User: A lone methionine sits among valines and glutamates at this site on the target, a flowering-plant subtilisin-like protease protein containing a fibronectin type-III domain. The binder is a nanobody, and both chains are numbered sequentially.

Target: MAIPSWENLSSNQGPSSFSFNRTVTNVGDANSSYEVEVVEPKRVSVMVKPITLEFTEMNQKKSYQVVFSKEGVGSLEFSEGHIKWYSGSKYEVRSPIAVIFKS

Starting nanobody: QVQLVESGGGLVQAEGSLRLSCLVSGDISNYQYIGWYRQAPGKQREFVARIYSRGRTKYADSVRGRFTISKDNSKKTLYLQMGSLQPEDTAVYYCRLQANSVYWGQGTQVTVSS

Backbone model:
Amino acid sequence: MAIPSWENLSSNQGPSSFSFNRTVTNVGDANSSYEVEVVEPKRVSVMVKPITLEFTEMNQKKSYQVVFSKEGVGSLEFSEGHIKWYSGSKYEVRSPIAVIFKS
Amino acid sequence: QVQLVESGGGLVQAEGSLRLSCLVSGDISNYQYIGWYRQAPGKQREFVARIYSRGRTKYADSVRGRFTISKDNSKKTLYLQMGSLQPEDTAVYYCRLQANSVYWGQGTQVTVSS
């Protein structure tokens, strides 16, 4: 699976959430299933839809949505996390997340 | 078809302890996390704690060190052990399951008296 290696976002007192889509390409086993785990930055909720990606052929493309929501108040201007996609113990793909809070 | 039922709320004195339970019924093959939120009168619902499907936990700053989230997969039950309770912890506590859909329980009242 190929996933973008870096995510940047800005969060403030305005919109409580925003989202974006990602398209990934299966470069591993033709038949594969990936599950998601998210380590959220501080004071940010990160929701991924769907939470599982199923591939039936090599080079198959699939999309998922990531929704960011502010989930707290604080003075931190910078916080890091990541999204991981796992296919059993064989494949693990990590996409970093960085947020900047502007109050 | 997924239902969440909270229990274990009640009245407790400050500095006391309470354990909340959330029974999950229905077919859940995959989920991102299950957790607890709370809403005090006149306030917005706020995050308290969550446990991810692979076991990682996350806590709100206001409860870290005092509350412990855990789950028992064989009983399909989520727990919140609440210690060193303060009056500001008074709220309705809700169980939330984050999967391809979002599921909420009906809530259980926790009241902490001084």

How does it sit?

Advisor: Its three CDR loops and framework Tyr37 and Phe47 meet the target's strands and neighbouring loops. Every structure and binding verdict here is computed, not measured. Each variant is compared with the reference, the best design so far.

User: Is Q32V a neutral change as far as binding goes?

Advisor: Yes, it is predicted to be neutral. In CDR1, Gln32 hydrogen-bonds to the backbone of target Val46 and Val48. Valine instead nestles against target Val36, Val38 and Ile51, perhaps offsetting the lost bonds.

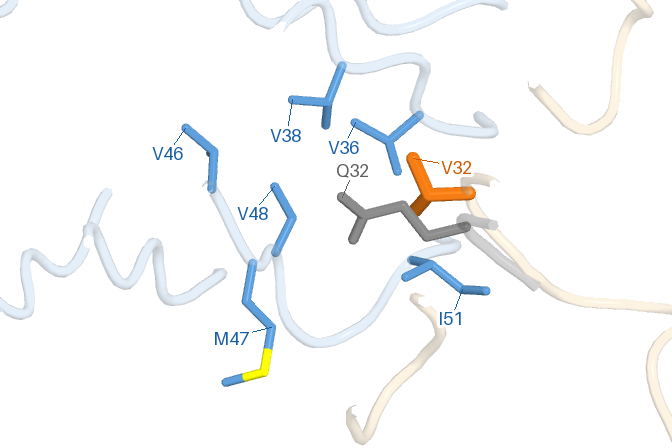
Q32V near target Val46, Val48 and Ile51, with the old side chain gray, the new orange and the target blue. Each close-up shows one of several predicted models, with close polar atoms joined by dashes; the text goes by what most predictions agree on, which may be fewer bonds.

User: Is binding preserved with N30F, Y31L and Y33E?

Advisor: No, predicted binding is reduced. Of these CDR1 residues, Asn30 and Tyr31 only graze the target around Ile51, and Tyr33 has no stable contact. The variant cannot be placed reliably, so the cause is unclear.

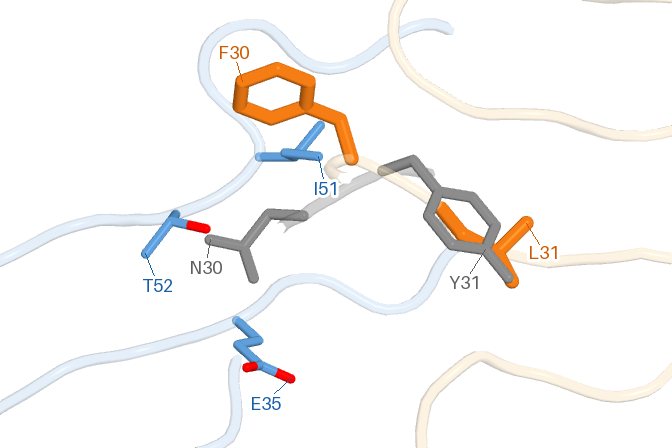
N30F and Y31L near target Glu35, Ile51 and Thr52.

User: Evaluate the effect of R54T with R56M on affinity.

Advisor: There is no discernible predicted effect. In CDR2, Thr54 keeps contact with target Glu37 but not Tyr86. Met56 still lies against target Val39, without the salt bridge to Glu37. The pose shifts, and these arginines look replaceable.

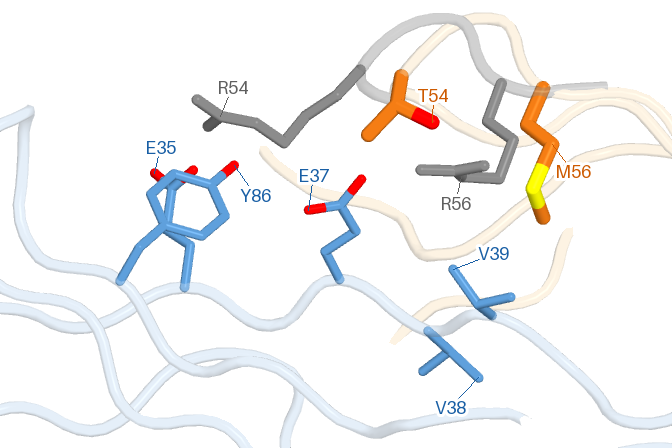
R54T and R56M near target Glu37, Val39 and Tyr86.

User: Does S101D disrupt association with the target?

Advisor: No, modelled association is promoted, and this becomes the reference. In CDR3, Ser101 has no lasting contact, while aspartate brushes the oppositely charged target Lys49. The benefit may be indirect: the pose shifts, binder Arg54 bonds to target Glu37 and Tyr86, and the binder's Asn100 backbone bonds to Lys49.

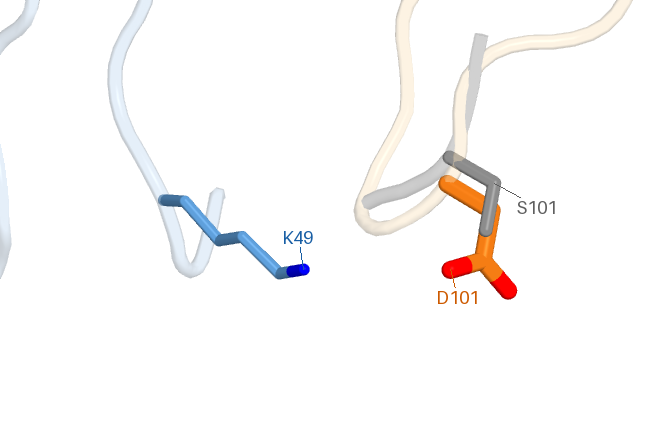
S101D near target Lys49.

User: Tell me whether K58Y with Q98W gains or loses affinity.

Advisor: It loses predicted affinity. In the reference, CDR2 Lys58 forms salt bridges with target Glu40 and Glu71, and CDR3 Gln98 rests on the methionine, target Met47. Tyrosine cannot form those bridges, but without a dependable pose neither edit can be blamed.

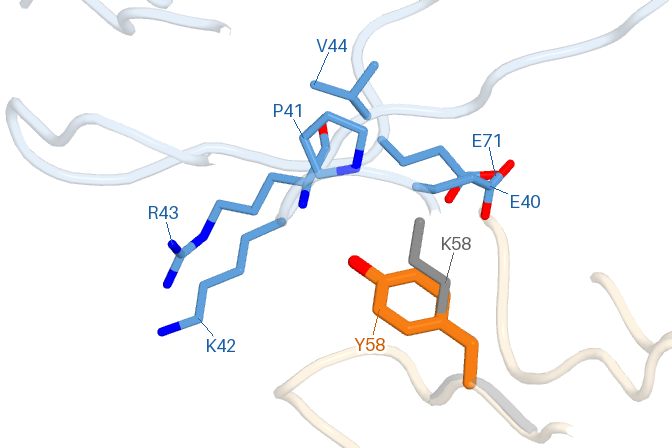
K58Y laid onto the earlier pose, near target Glu40, Val44 and Glu71.

User: Does R96F reduce binding?

Advisor: No, predicted binding holds. CDR3 Arg96 only skims target Met47, and phenylalanine finds no steady partner. Binder Arg54 loses its hydrogen bond to target Tyr86 at no evident cost.

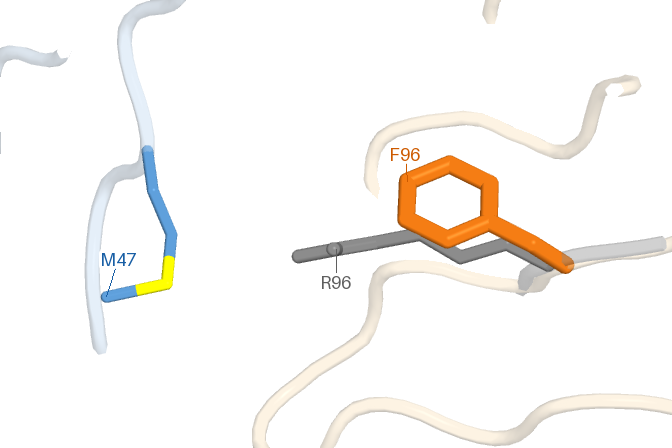
R96F near target Met47.

User: Are Y33F, R54K and R56K together neutral?

Advisor: No, they are predicted to be detrimental. Phe33 contacts little, Lys54 keeps only the hydrogen bond to target Tyr86, and Lys56 loses arginine's hold on target Val38 and Val39. Binder Asn100 also loses its bond to target Lys49. Retaining positive charge does not preserve these contacts.

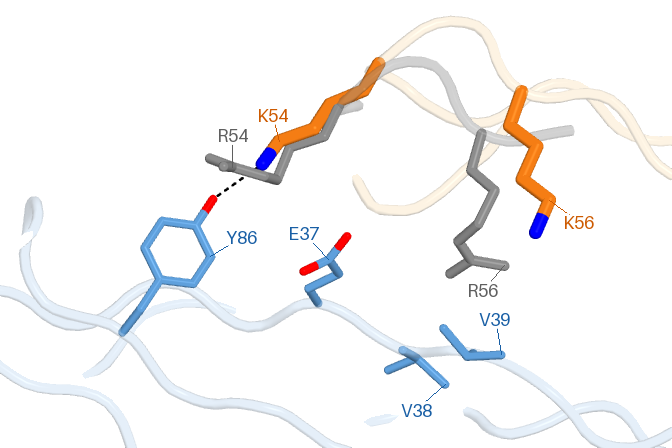
R54K and R56K near target Glu37, Val38, Val39 and Tyr86.

User: Is binding preserved with R56D and N100R?

Advisor: No, predicted binding falls sharply, and no credible pose emerges. CDR3 Asn100 normally lies against target Pro50 and hydrogen-bonds to Lys49 and the Ile51 backbone. Arginine may fit poorly there, and Asp56 may repel target Glu37.

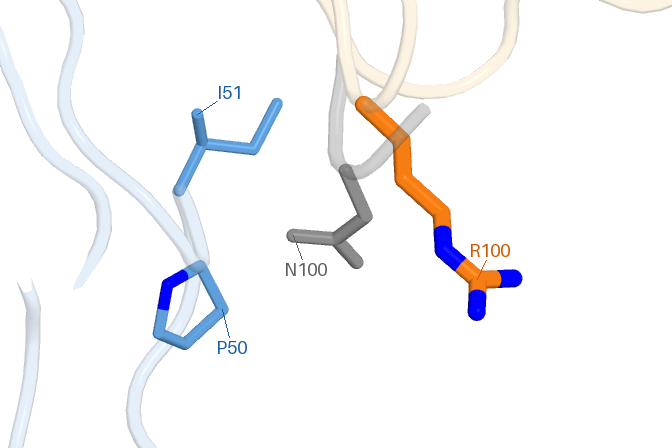
N100R near target Pro50 and Ile51.

User: How does R96H affect affinity?

Advisor: Predicted affinity is essentially unchanged. Histidine gives up the faint contact with target Met47, again suggesting that position 96 contributes little in this reference.

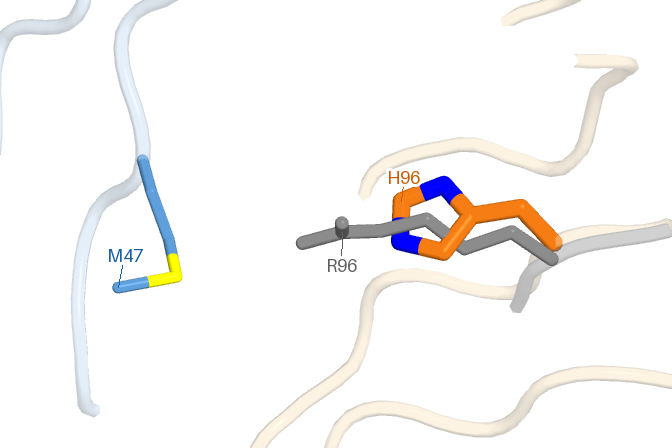
R96H near target Met47.

User: Does N100F disrupt association?

Advisor: Yes, modelled association is disrupted, and the placement becomes uncertain. Phenylalanine cannot make asparagine's side-chain hydrogen bond to the target Ile51 backbone. This edit stands alone, so the loop around target Pro50 probably prefers a compact polar partner.

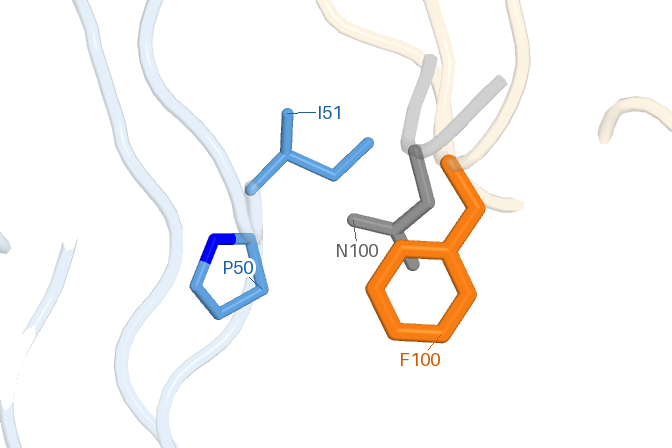
N100F laid onto the earlier pose, near target Pro50 and Ile51.

User: Does Y31F with R54G gain or lose affinity?

Advisor: Neither, by prediction. Phe31 grazes target Ile51 as tyrosine does. Gly54 gives up target Glu37 and Tyr86 and just reaches Glu35. The binder adopts a different pose, which may mask the loss.

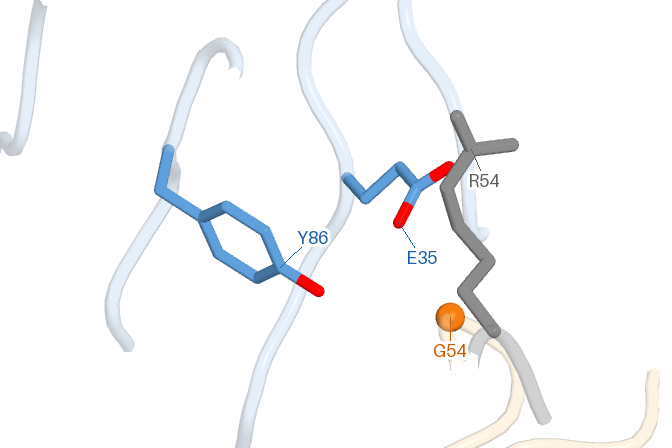
R54G near target Glu35 and Tyr86, with the old binder laid onto the new pose.

User: Does S29T with Q98W reduce binding?

Advisor: No, it increases predicted binding and becomes the reference. CDR1 position 29 makes no steady contact either way. Trp98 keeps target Met47, extends over Val48 and hydrogen-bonds to its backbone, although binder Arg54 loses its salt bridge. Tryptophan's broad ring and NH plausibly explain the gain, but the edit is not isolated, and it fares worse when paired with K58Y earlier.

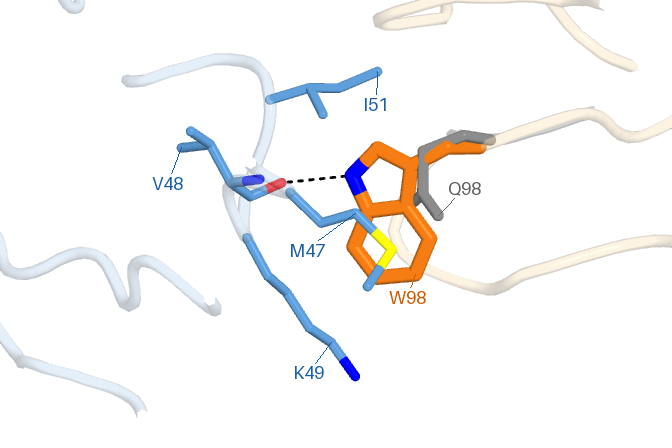
Q98W near target Met47 and Val48.

User: Are N30T, Y52I and R54K neutral together?

Advisor: Yes, they are predicted to be neutral. Thr30 stays on target Ile51 but loses a hydrogen bond to Thr52, and CDR2 Ile52 loses tyrosine's bond to target Glu40. New packing may compensate: Lys54 adds target Glu37, and binder Gln32 adds Val38.

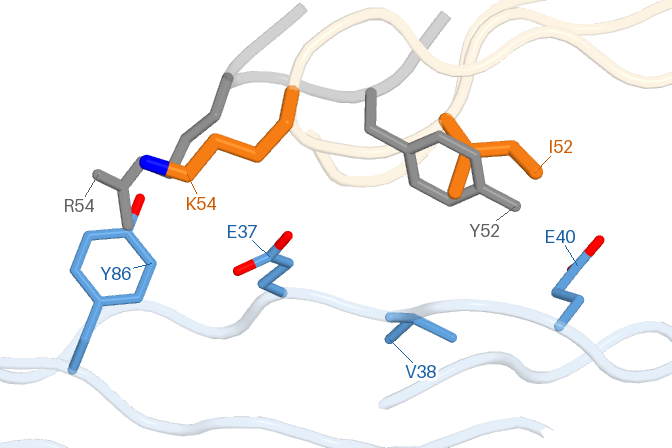
R54K and Y52I near target Glu37, Val38, Glu40 and Tyr86.

User: Is binding preserved with N30R, Y33F and K58Y?

Advisor: It is preserved and greatly improved in the prediction, giving a new reference. Arg30 leaves target Ile51 to form salt bridges with Glu35 and Glu54. Phe33 settles onto target Met47. Tyr58 trades its salt bridge with target Glu40 for packing on Val39 and Glu40 and a backbone hydrogen bond. Credit cannot be divided, and since Y33F and K58Y also appear in weaker variants, context seems to matter.

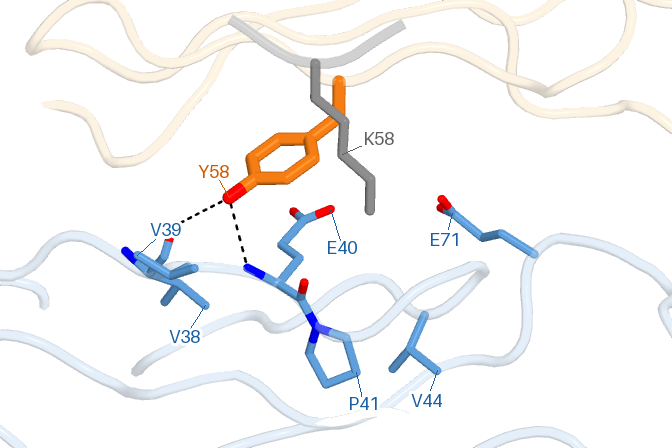
K58Y near target Val39 and Glu40.

User: Evaluate R54Y, Y58N and W98L together.

Advisor: Predicted affinity decreases steeply. Tyr54 moves to target Glu35 and Val36, Asn58 scarcely reaches the target, and Leu98 keeps Met47 but loses Val48. The pose shifts, and binder Arg30 and Phe33 lose contacts too. The smaller side chains at 58 and 98 probably cover too little surface.

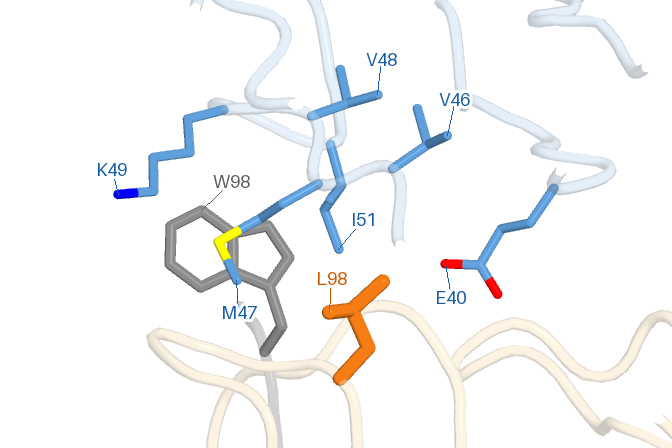
W98L near target Met47 and Val48.

User: Does Y58K with W98I disrupt association?

Advisor: Yes, severely, in the model. Lys58 regains the salt bridge to target Glu40 but loses the ring's packing. Ile98 touches target Met47 yet lacks a side-chain donor for the Val48 backbone, and binder Phe33 loses Met47. Again both aromatics go together, so their separate worth is unknown.

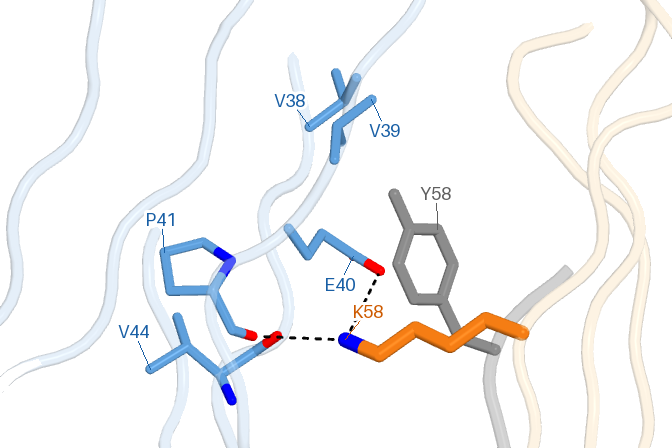
Y58K near target Val39, Glu40 and Pro41.

User: Does F33Y with Y52D gain or lose affinity?

Advisor: It loses a great deal of predicted affinity. Tyr33 leaves target Met47 to hydrogen-bond with Glu40. Asp52 gives up tyrosine's packing on target Val38 and its bond to Glu40. Since isoleucine is tolerated at 52 in an earlier combination, negative charge beside Glu40 is a plausible culprit.

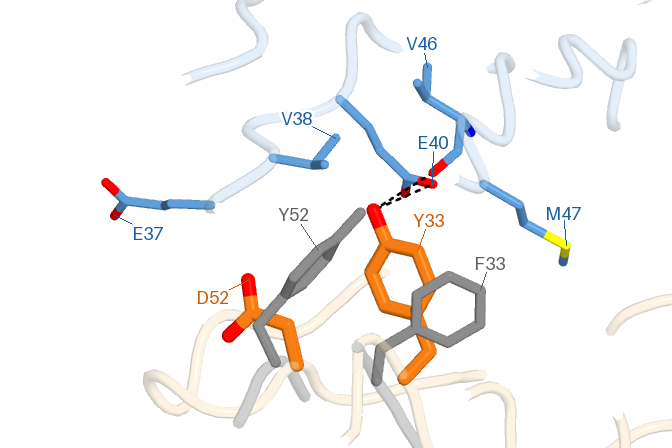
F33Y and Y52D near target Val38, Glu40 and Met47.

User: Does D101N with V102D reduce binding?

Advisor: No, predicted binding increases, and this becomes the reference. Asn101 only brushes target Lys49, and CDR3 Asp102 has no stable contact. The effect is probably indirect: binder Arg96 gains a salt bridge to target Glu71, and binder Arg50 a hydrogen bond to the Val44 backbone.

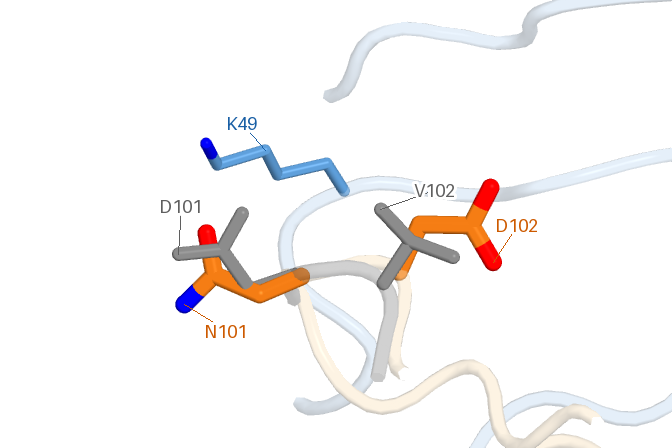
D101N and V102D near target Lys49.

User: Which design is best overall, and what does this target want?

Advisor: That last variant, carrying S29T, N30R, Y33F, K58Y, Q98W, S101N and V102D. It has a confidently modelled interface and far better predicted binding than the start.

Final nanobody: QVQLVESGGGLVQAEGSLRLSCLVSGDITRYQFIGWYRQAPGKQREFVARIYSRGRTYYADSVRGRFTISKDNSKKTLYLQMGSLQPEDTAVYYCRLWANNDYWGQGTQVTVSS

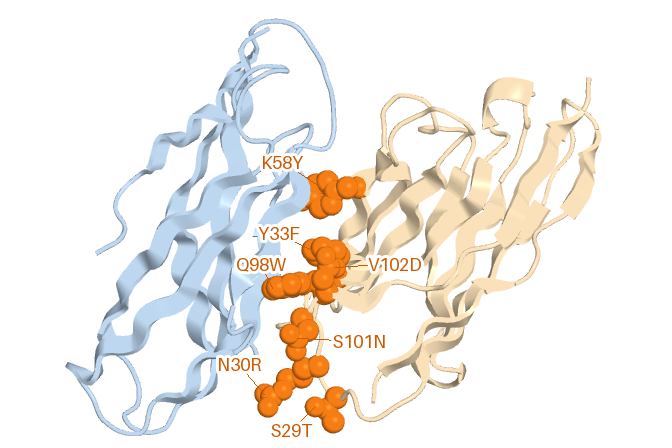
The final complex, with the target pale blue, the binder pale orange and the changed side chains as orange spheres.

The predictions favor aromatic packing along the strands, backed by hydrogen bonds to the target's backbone. Binder Trp98 and Phe33 cover target Met47, while Tyr52 and Tyr58 cover the stretch from Val38 to Glu40. Binder Gln32 bonds to the backbone of target Val46 and Val48, though valine also serves. At target Pro50 and Ile51, the small polar binder Asn100 is preferred.

They also favor positive charge facing the glutamates: binder Arg30 at target Glu54, and Arg50 and Arg96 at Glu71, with Arg50 also reaching Glu40. Binder position 54 tolerates several replacements, as does 96 in an earlier reference. They disfavor bulk at 100, replacing both aromatics at 58 and 98, and probably acidic residues at 52 and 56, though most of this evidence comes from combined edits.